# Tuning a minibinder against a recombinase domain-containing protein

The target is a recombinase domain-containing protein from Hyphomicrobiales, and the sequence used here may be a single domain of it.

Target sequence: MAWASIDGMSAGNKASRDLDRALLAVFLEAAGALIDQLVGAGITDPADIARRLNRRGFPCFGRPRWNAVAVSTVLRRRERLREAA

Starting minibinder, 67 residues: SLSEEERERLVESVVRIVAAAGGDEERIVRALRRQSPETLEAMVERAERIGMDPERLEALIEEARSQ

Backbone model:
């Protein structure tokens, strides 16, 4: 088990946790919309999608570059947010 | 939990991707509507602090608040 002070840290700064969750939620919807546009245009391979997003200069969530895993993760996490709502 | 530096990278990511998003923003607006006013203000303030232009983000926030 991770030490209890880390669990307290995750609970201790509500404002920061709320901000981080909001940033993720907004990012997932915006990124998903861009990915959906590419899919609608026939670009369905996650690696190809990642290359297109990188060519346009869009940073990934907290990282400078997209990869296939990040594309797939966005689509998966956005689906989970939709289901939880 | 995230460091402040990591959080600033997330803010940059959101501002840039939201500015690039076209078409139907209704899902983005719904995500913003679920957030407290304090959280939305913090999001905009963080964007401004790192030198980003939050104009598109602010427009969507206004749409979320318009009810």
């Amino acid at each position: 088990m991770a030490w209890a002070s880390i669990d307290g840290m995750s609970a201790g700064n509500k404002a920061s946790r709320d901000l981080d969750r909001a940033l993720l939620a907004v990012f997932l919807e915006a990124a998903g919309a861009l990915i959906d546009q590419l899919v609608g245009a026939g670009i369905t391979d996650p690696a190809d999608i990642a290359r297109r997003l990188n060519r346009r200069g869009f940073p990934c969530f907290g990282r400078p570059r997209w990869n296939a895993v990040a594309v797939s993760t966005v689509l998966r996490r956005r689906e989970r947010l939709r289901e939880a709502a | 939990s995230l460091s402040e530096e990591e959080r600033e990278r997330l803010v940059e990511s959101v501002v840039r991707i939201v500015a690039a998003a076209g078409g139907d923003e209704e899902r983005i607006v719904r995500a913003l509507r679920r957030q407290s006013p304090e959280t939305l203000e913090a999001m905009v303030e963080r964007a401004e602090r790192i030198g980003m232009d939050p104009e598109r983000l602010e427009a969507l926030i206004e749409e979320a608040r318009s009810q």

The site combines a target helix, which presents Leu19, Leu23, Val26, Phe27 and Ala30 beside the acidic Asp20 and Glu29, with a loop containing Phe58, Pro59 and Phe61. The binder meets it with three helices.

All structures and binding effects here are computed rather than measured, and could be mistaken. Each step makes one mutation in the parent, meaning the best binder so far.

## Step 1: Ala21Val

Against the parent, Ala21Val is predicted to leave binding about the same. Binder Ala21, in the loop after helix 1, rests on target Ala30, and valine also reaches target Leu34. Among other shifts, binder Ser13 loses its hydrogen bond to the backbone of target Gly62, so gains and losses may cancel. The parent is kept.

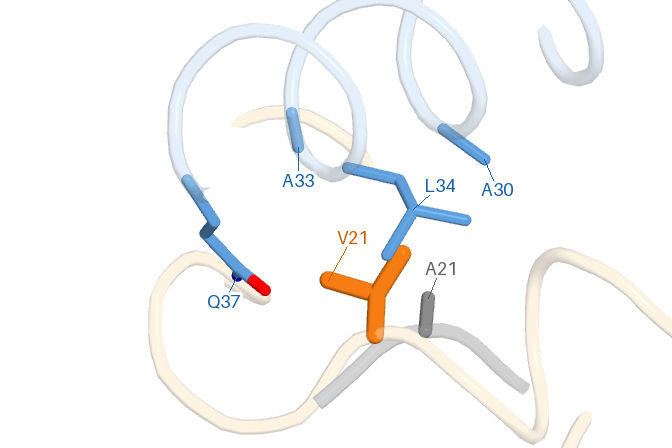
Ala21Val, with the old side chain in gray, the new one in orange, and target Ala30, Ala33, Leu34 and Gln37 in blue. Here and below, any dashes link polar atoms that lie close in one sampled model; the text counts only contacts that most of the models share.

## Step 2: Met43Lys

The Met43Lys substitution sharply reduces predicted affinity for the target. In binder helix 3, methionine lies against target Ala22 and Leu23. With lysine, the binder cannot be placed reliably on the target, plausibly because burying a charge against these nonpolar residues is costly. Met43 stays.

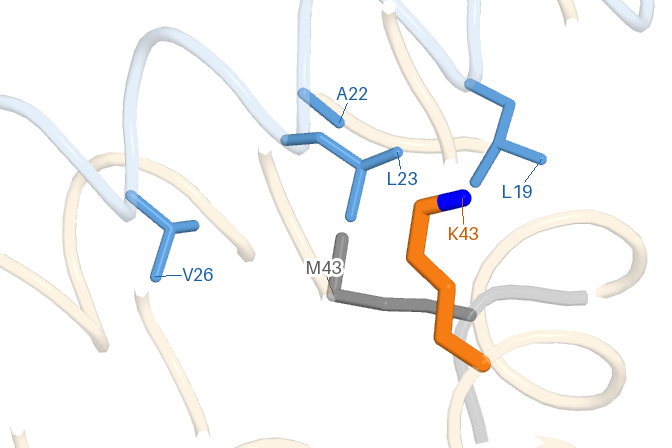
Met43Lys, laid onto the parent's pose, beside target Leu19, Ala22, Leu23 and Val26.

## Step 3: Val14Leu

Should Val14Leu be made, recognition of the target is expected to deteriorate greatly. Valine in binder helix 1 nestles among target Leu23, Val26 and Phe27, whereas leucine keeps only Val26. Both side chains are hydrophobic, so the likely problem is fit, with leucine too long for this space. The mutation is dropped.

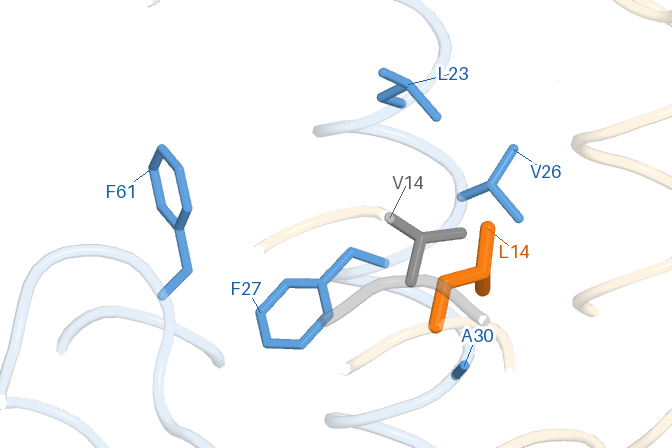
Val14Leu among target Leu23, Val26, Phe27, Ala30 and Phe61.

## Step 4: Ile17Leu

In terms of predicted binding, Ile17Leu is an improvement over the parent. This helix 1 residue keeps target Phe27, Ala30 and Ala31, and trades Leu34 for Phe58. Binder Leu2 also gains target Phe61 and binder Leu10 gains target Phe27, while contacts with target Gly62 are lost.

Leucine is the same size as isoleucine but branches farther from the backbone, which may help it bridge the target's helix and loop. This design becomes the parent.

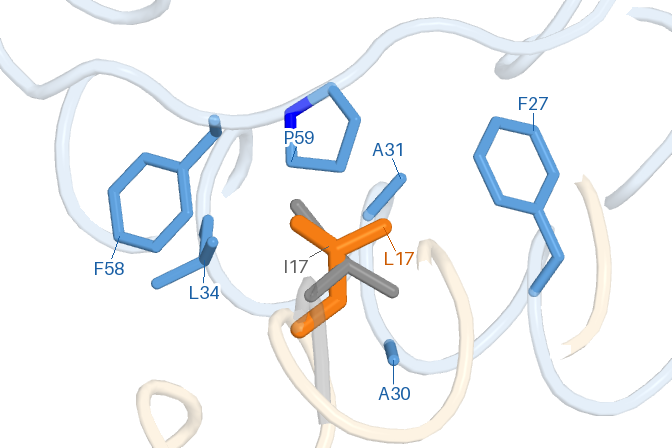
Ile17Leu with target Phe27, Ala30, Ala31, Leu34, Phe58 and Pro59.

## Step 5: Ser13Ile

With Ser13Ile, the design is predicted to rank above the parent as a binder. The parent's serine, in helix 1, touches only target Phe27, and isoleucine adds target Pro59 and Phe61. Nearby, binder Leu17 exchanges target Ala30 for Pro59. A larger nonpolar side chain probably covers these rings better than a small polar one. Ile13 is carried forward with Leu17.

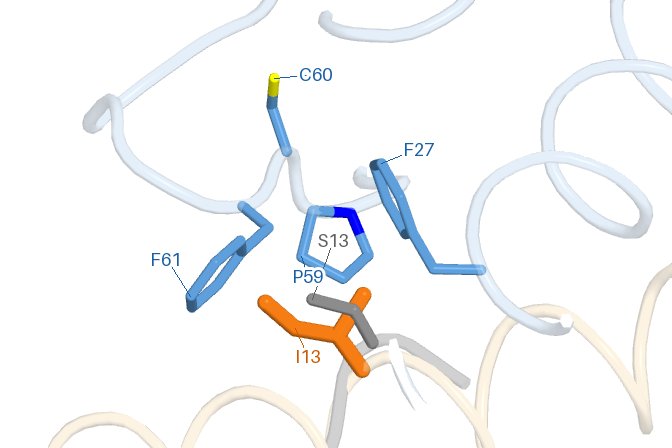
Ser13Ile beside target Phe27, Pro59, Cys60 and Phe61.

## Step 6: Asp24Gly

Carrying Asp24Gly, the binder is essentially unchanged from the parent in modelled binding. Aspartate and glycine alike only graze target Ala33 from the loop between binder helices 1 and 2, which suggests that this side chain contributes little to the interface. The parent keeps Asp24.

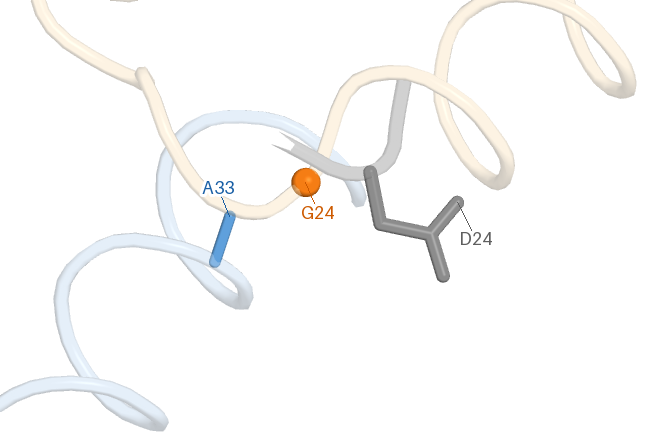
Asp24Gly near target Ala33.

## Step 7: Ala21Val

Against the current parent, Ala21Val is predicted to make little difference to binding. The loop alanine now only skims the target. Valine settles against target Ala30, Ala33 and Leu34, and its backbone forms a hydrogen bond to target Gln37. These contacts do not explain the flat result, a reminder that more contact need not mean a better design. Ala21 stays.

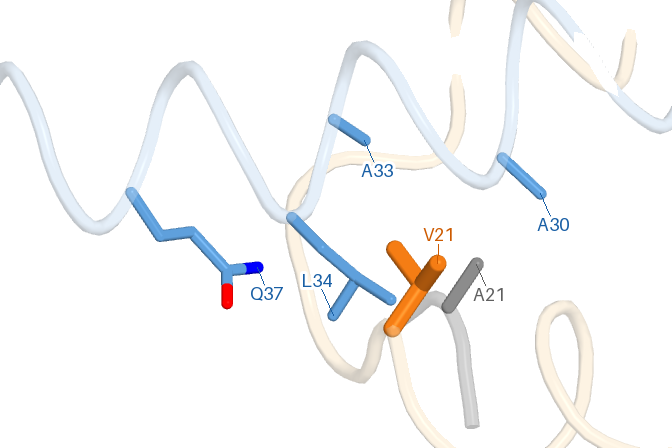
Ala21Val next to target Ala30, Ala33, Leu34 and Gln37.

## Step 8: Leu17Met

The Leu17Met substitution greatly reduces computed affinity. Binder Leu17 spans Phe27 and Ala31 of the target helix and Phe58 and Pro59 of the target loop. Methionine keeps the helix contacts and adds target Ala30, but releases the loop. Losing that bridge may be the cause, along with the cost of ordering a more flexible side chain. Leu17 is retained.

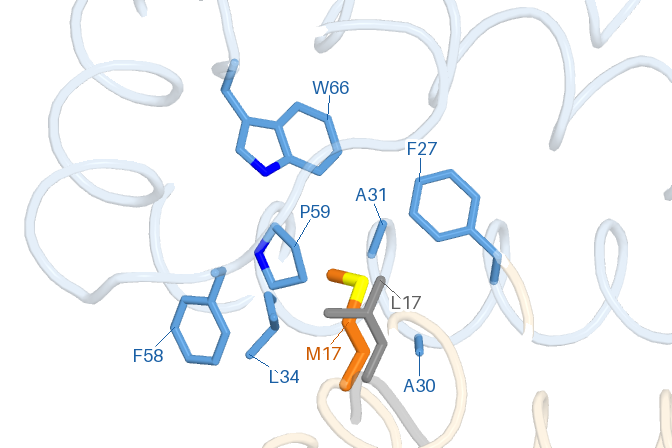
Leu17Met with target Phe27, Ala30, Ala31, Phe58 and Pro59.

## Step 9: Val14Leu

Should Val14Leu be made in this parent, predicted recognition again deteriorates severely. Leucine gives up target Leu23 and Phe27 and holds only Val26. Other contacts shift too, with binder Ala20 leaving target Phe58 and binder Ile28 leaving target Glu29, as though the extra bulk nudges the binder out of place. Val14 stays.

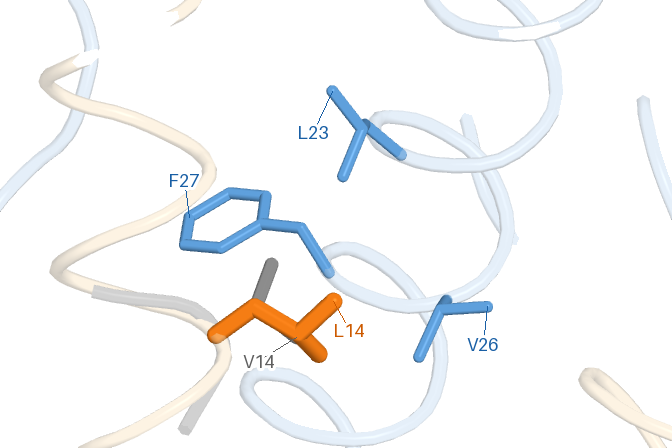
Val14Leu facing target Leu23, Val26 and Phe27.

## Step 10: Ile28Pro

In terms of modelled binding, Ile28Pro is a large setback from the parent. Isoleucine in binder helix 2 leans on target Glu29 and Ala30, while proline reaches only Ala30. Proline also lacks the backbone NH used in helical hydrogen bonding and may distort the helix. New contacts from binder Ala31 to target Val26 and Glu29 apparently fail to compensate, and the parent stands.

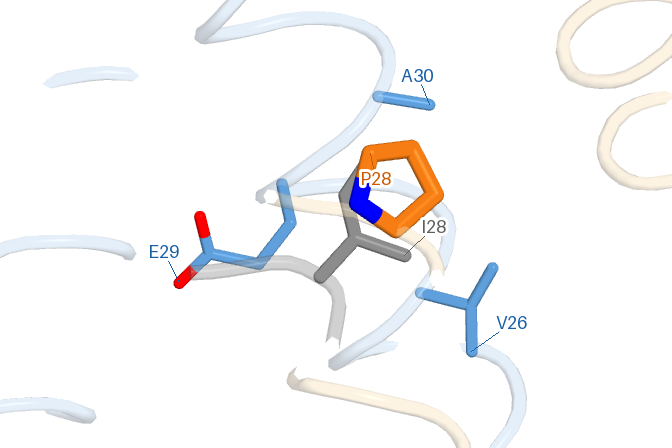
Ile28Pro beside target Val26, Glu29 and Ala30.

## Step 11: Arg7Tyr

With Arg7Tyr, the design is expected to rank far below the parent as a binder. Arginine in binder helix 1 forms a salt bridge with target Asp20. Tyrosine hydrogen-bonds to target Ser16 and Asp20 and touches Leu23, but binder Leu2 loses its hold on Asp20. Neutral hydrogen bonds seem a poor exchange for the charge pair and the neighboring contact. Arg7 is kept.

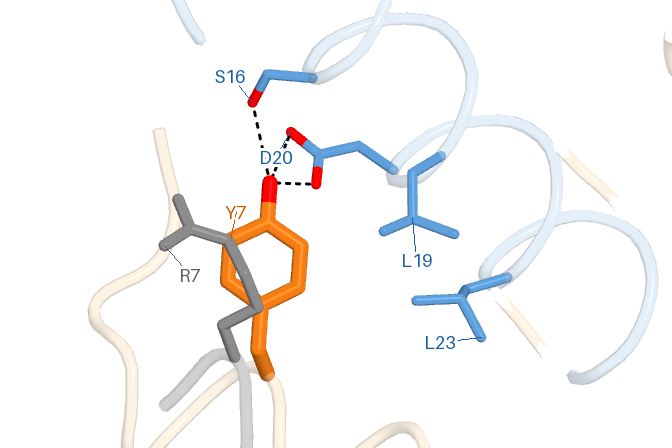
Arg7Tyr with target Ser16, Leu19, Asp20 and Leu23.

## Step 12: Leu17Ser

Carrying Leu17Ser, the binder is heavily impaired in predicted binding relative to the parent. Serine retains target Phe58 but loses leucine's other partners, Phe27, Ala31 and Pro59. The small polar side chain probably leaves a gap in the hydrophobic center of the interface, and touching the loop alone appears insufficient. Leu17 stays.

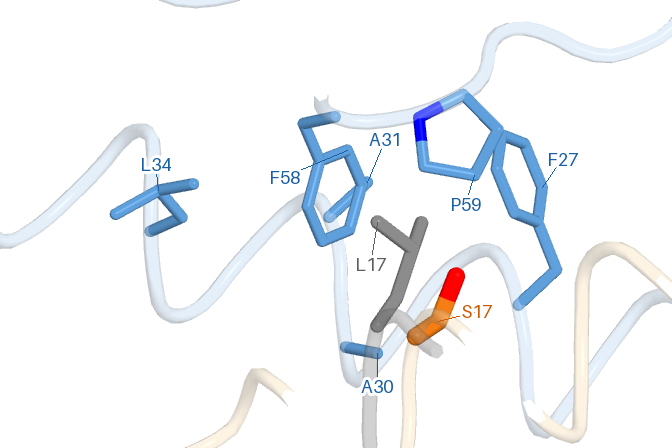
Leu17Ser among target Phe27, Ala31, Phe58 and Pro59.

## Step 13: Leu2Lys

Against the parent, Leu2Lys is predicted to give a poorer binder. Leu2, in the binder's N-terminal loop, rests on target Asp20 and Phe61 and hydrogen-bonds to Asp20 through its backbone. Lysine makes no lasting contact with the target, perhaps because its charge favors water and draws the terminus away. The mutation is dropped.

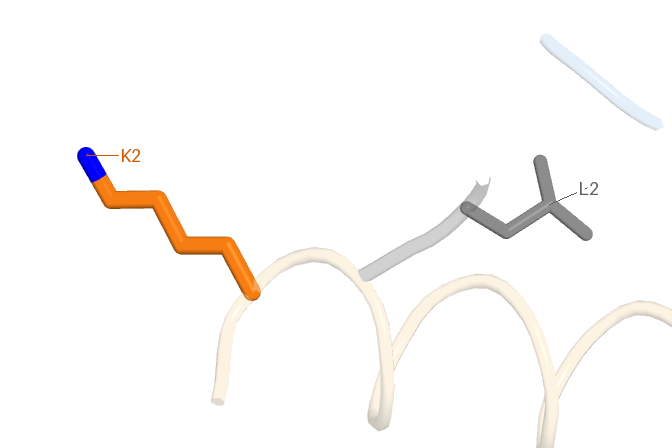
Leu2Lys, with the parent laid onto the new pose and no target residue near enough to draw.

## Step 14: Leu10Tyr

The Leu10Tyr substitution strongly reduces expected affinity. Leucine in binder helix 1 fits against target Leu23, Phe27 and Phe61. Tyrosine keeps Phe61 and adds Gly62 on the target loop but loses the target helix, while binder Leu17 slips off target Pro59. The rigid, hydroxyl-tipped ring is probably too large for leucine's place. Leu10 remains.

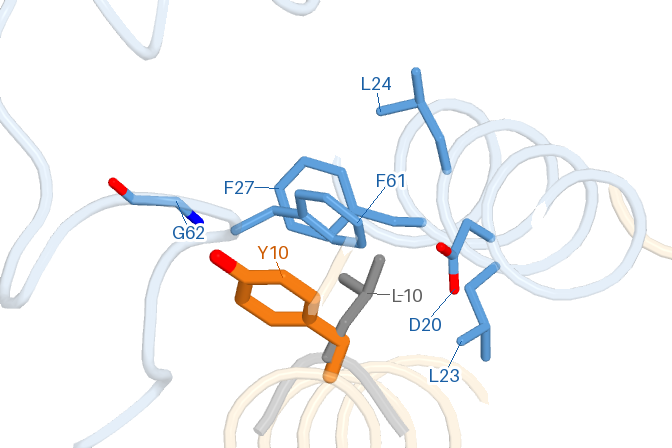
Leu10Tyr with target Leu23, Phe27, Phe61 and Gly62.

## Step 15: Ile28Trp

Should Ile28Trp be made, recognition is predicted to deteriorate steeply. Despite its size, tryptophan in binder helix 2 contacts only target Ala30 and loses Glu29, as proline did. Its broad ring may not fit where the binder and target helices meet. The parent keeps Ile28.

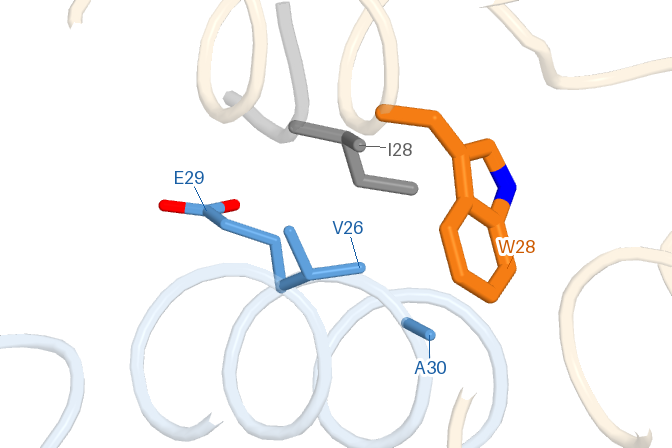
Ile28Trp near target Val26, Glu29 and Ala30.

## Step 16: Arg16Leu

In terms of computed binding, Arg16Leu is neither a clear gain nor a clear loss. Arginine in binder helix 1 lies on target Pro59 and hydrogen-bonds to the backbone of target Gly57. Leucine preserves only the Pro59 contact, so the hydrogen bond may be worth little, perhaps because water can replace it. The parent is unchanged.

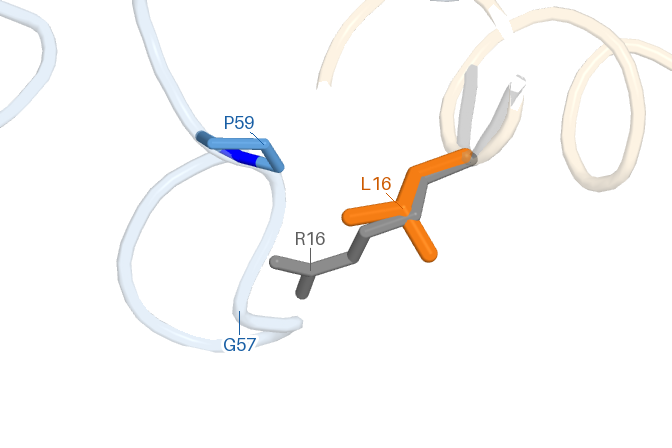
Arg16Leu beside target Gly57 and Pro59.

## Step 17: Ile13Met

With Ile13Met, the design is predicted to rank alongside the parent as a binder. Methionine keeps isoleucine's contacts with target Phe27, Pro59 and Phe61 and adds Cys60, while binder Leu17 trades target Pro59 for Ala30. Either hydrophobic shape seems able to cover this patch. Ile13 stays.

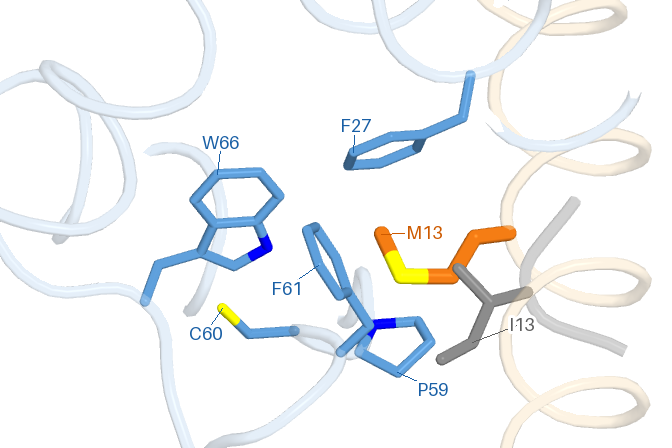
Ile13Met with target Phe27, Pro59, Cys60, Phe61 and Trp66.

## The final design

The best design is Ser13Ile/Ile17Leu. It is predicted to bind far better than the starting design, and its interface is modelled with confidence.

Final sequence: SLSEEERERLVEIVVRLVAAAGGDEERIVRALRRQSPETLEAMVERAERIGMDPERLEALIEEARSQ

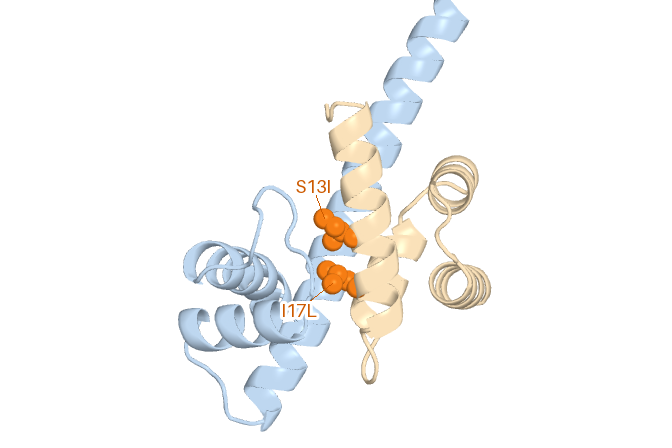
The final complex, with the target in pale blue, the binder in pale orange and the Ser13Ile/Ile17Leu side chains as orange spheres.

## What this target wants from a binder

The predictions favor a hydrophobic face on binder helix 1 that surrounds target Phe27 and links the target's helix to its loop. On the binder, that means leucine at 10 and 17, isoleucine or methionine at 13, and compact valine at 14. Binder Ile28 and Met43 support this face from the other helices, while Arg7 and Leu2 hold one end at target Asp20. Binder positions 16, 21 and 24 tolerate the mutations tried, without clear benefit.

The predictions disfavor extra bulk at binder positions 10, 14 and 28, proline at 28, lysine at 2 or 43, and trading the Arg7 salt bridge for tyrosine's hydrogen bonds. At position 17, serine, methionine and even isoleucine fall short of leucine, so a side chain there appears to need a matching shape as well as nonpolar chemistry.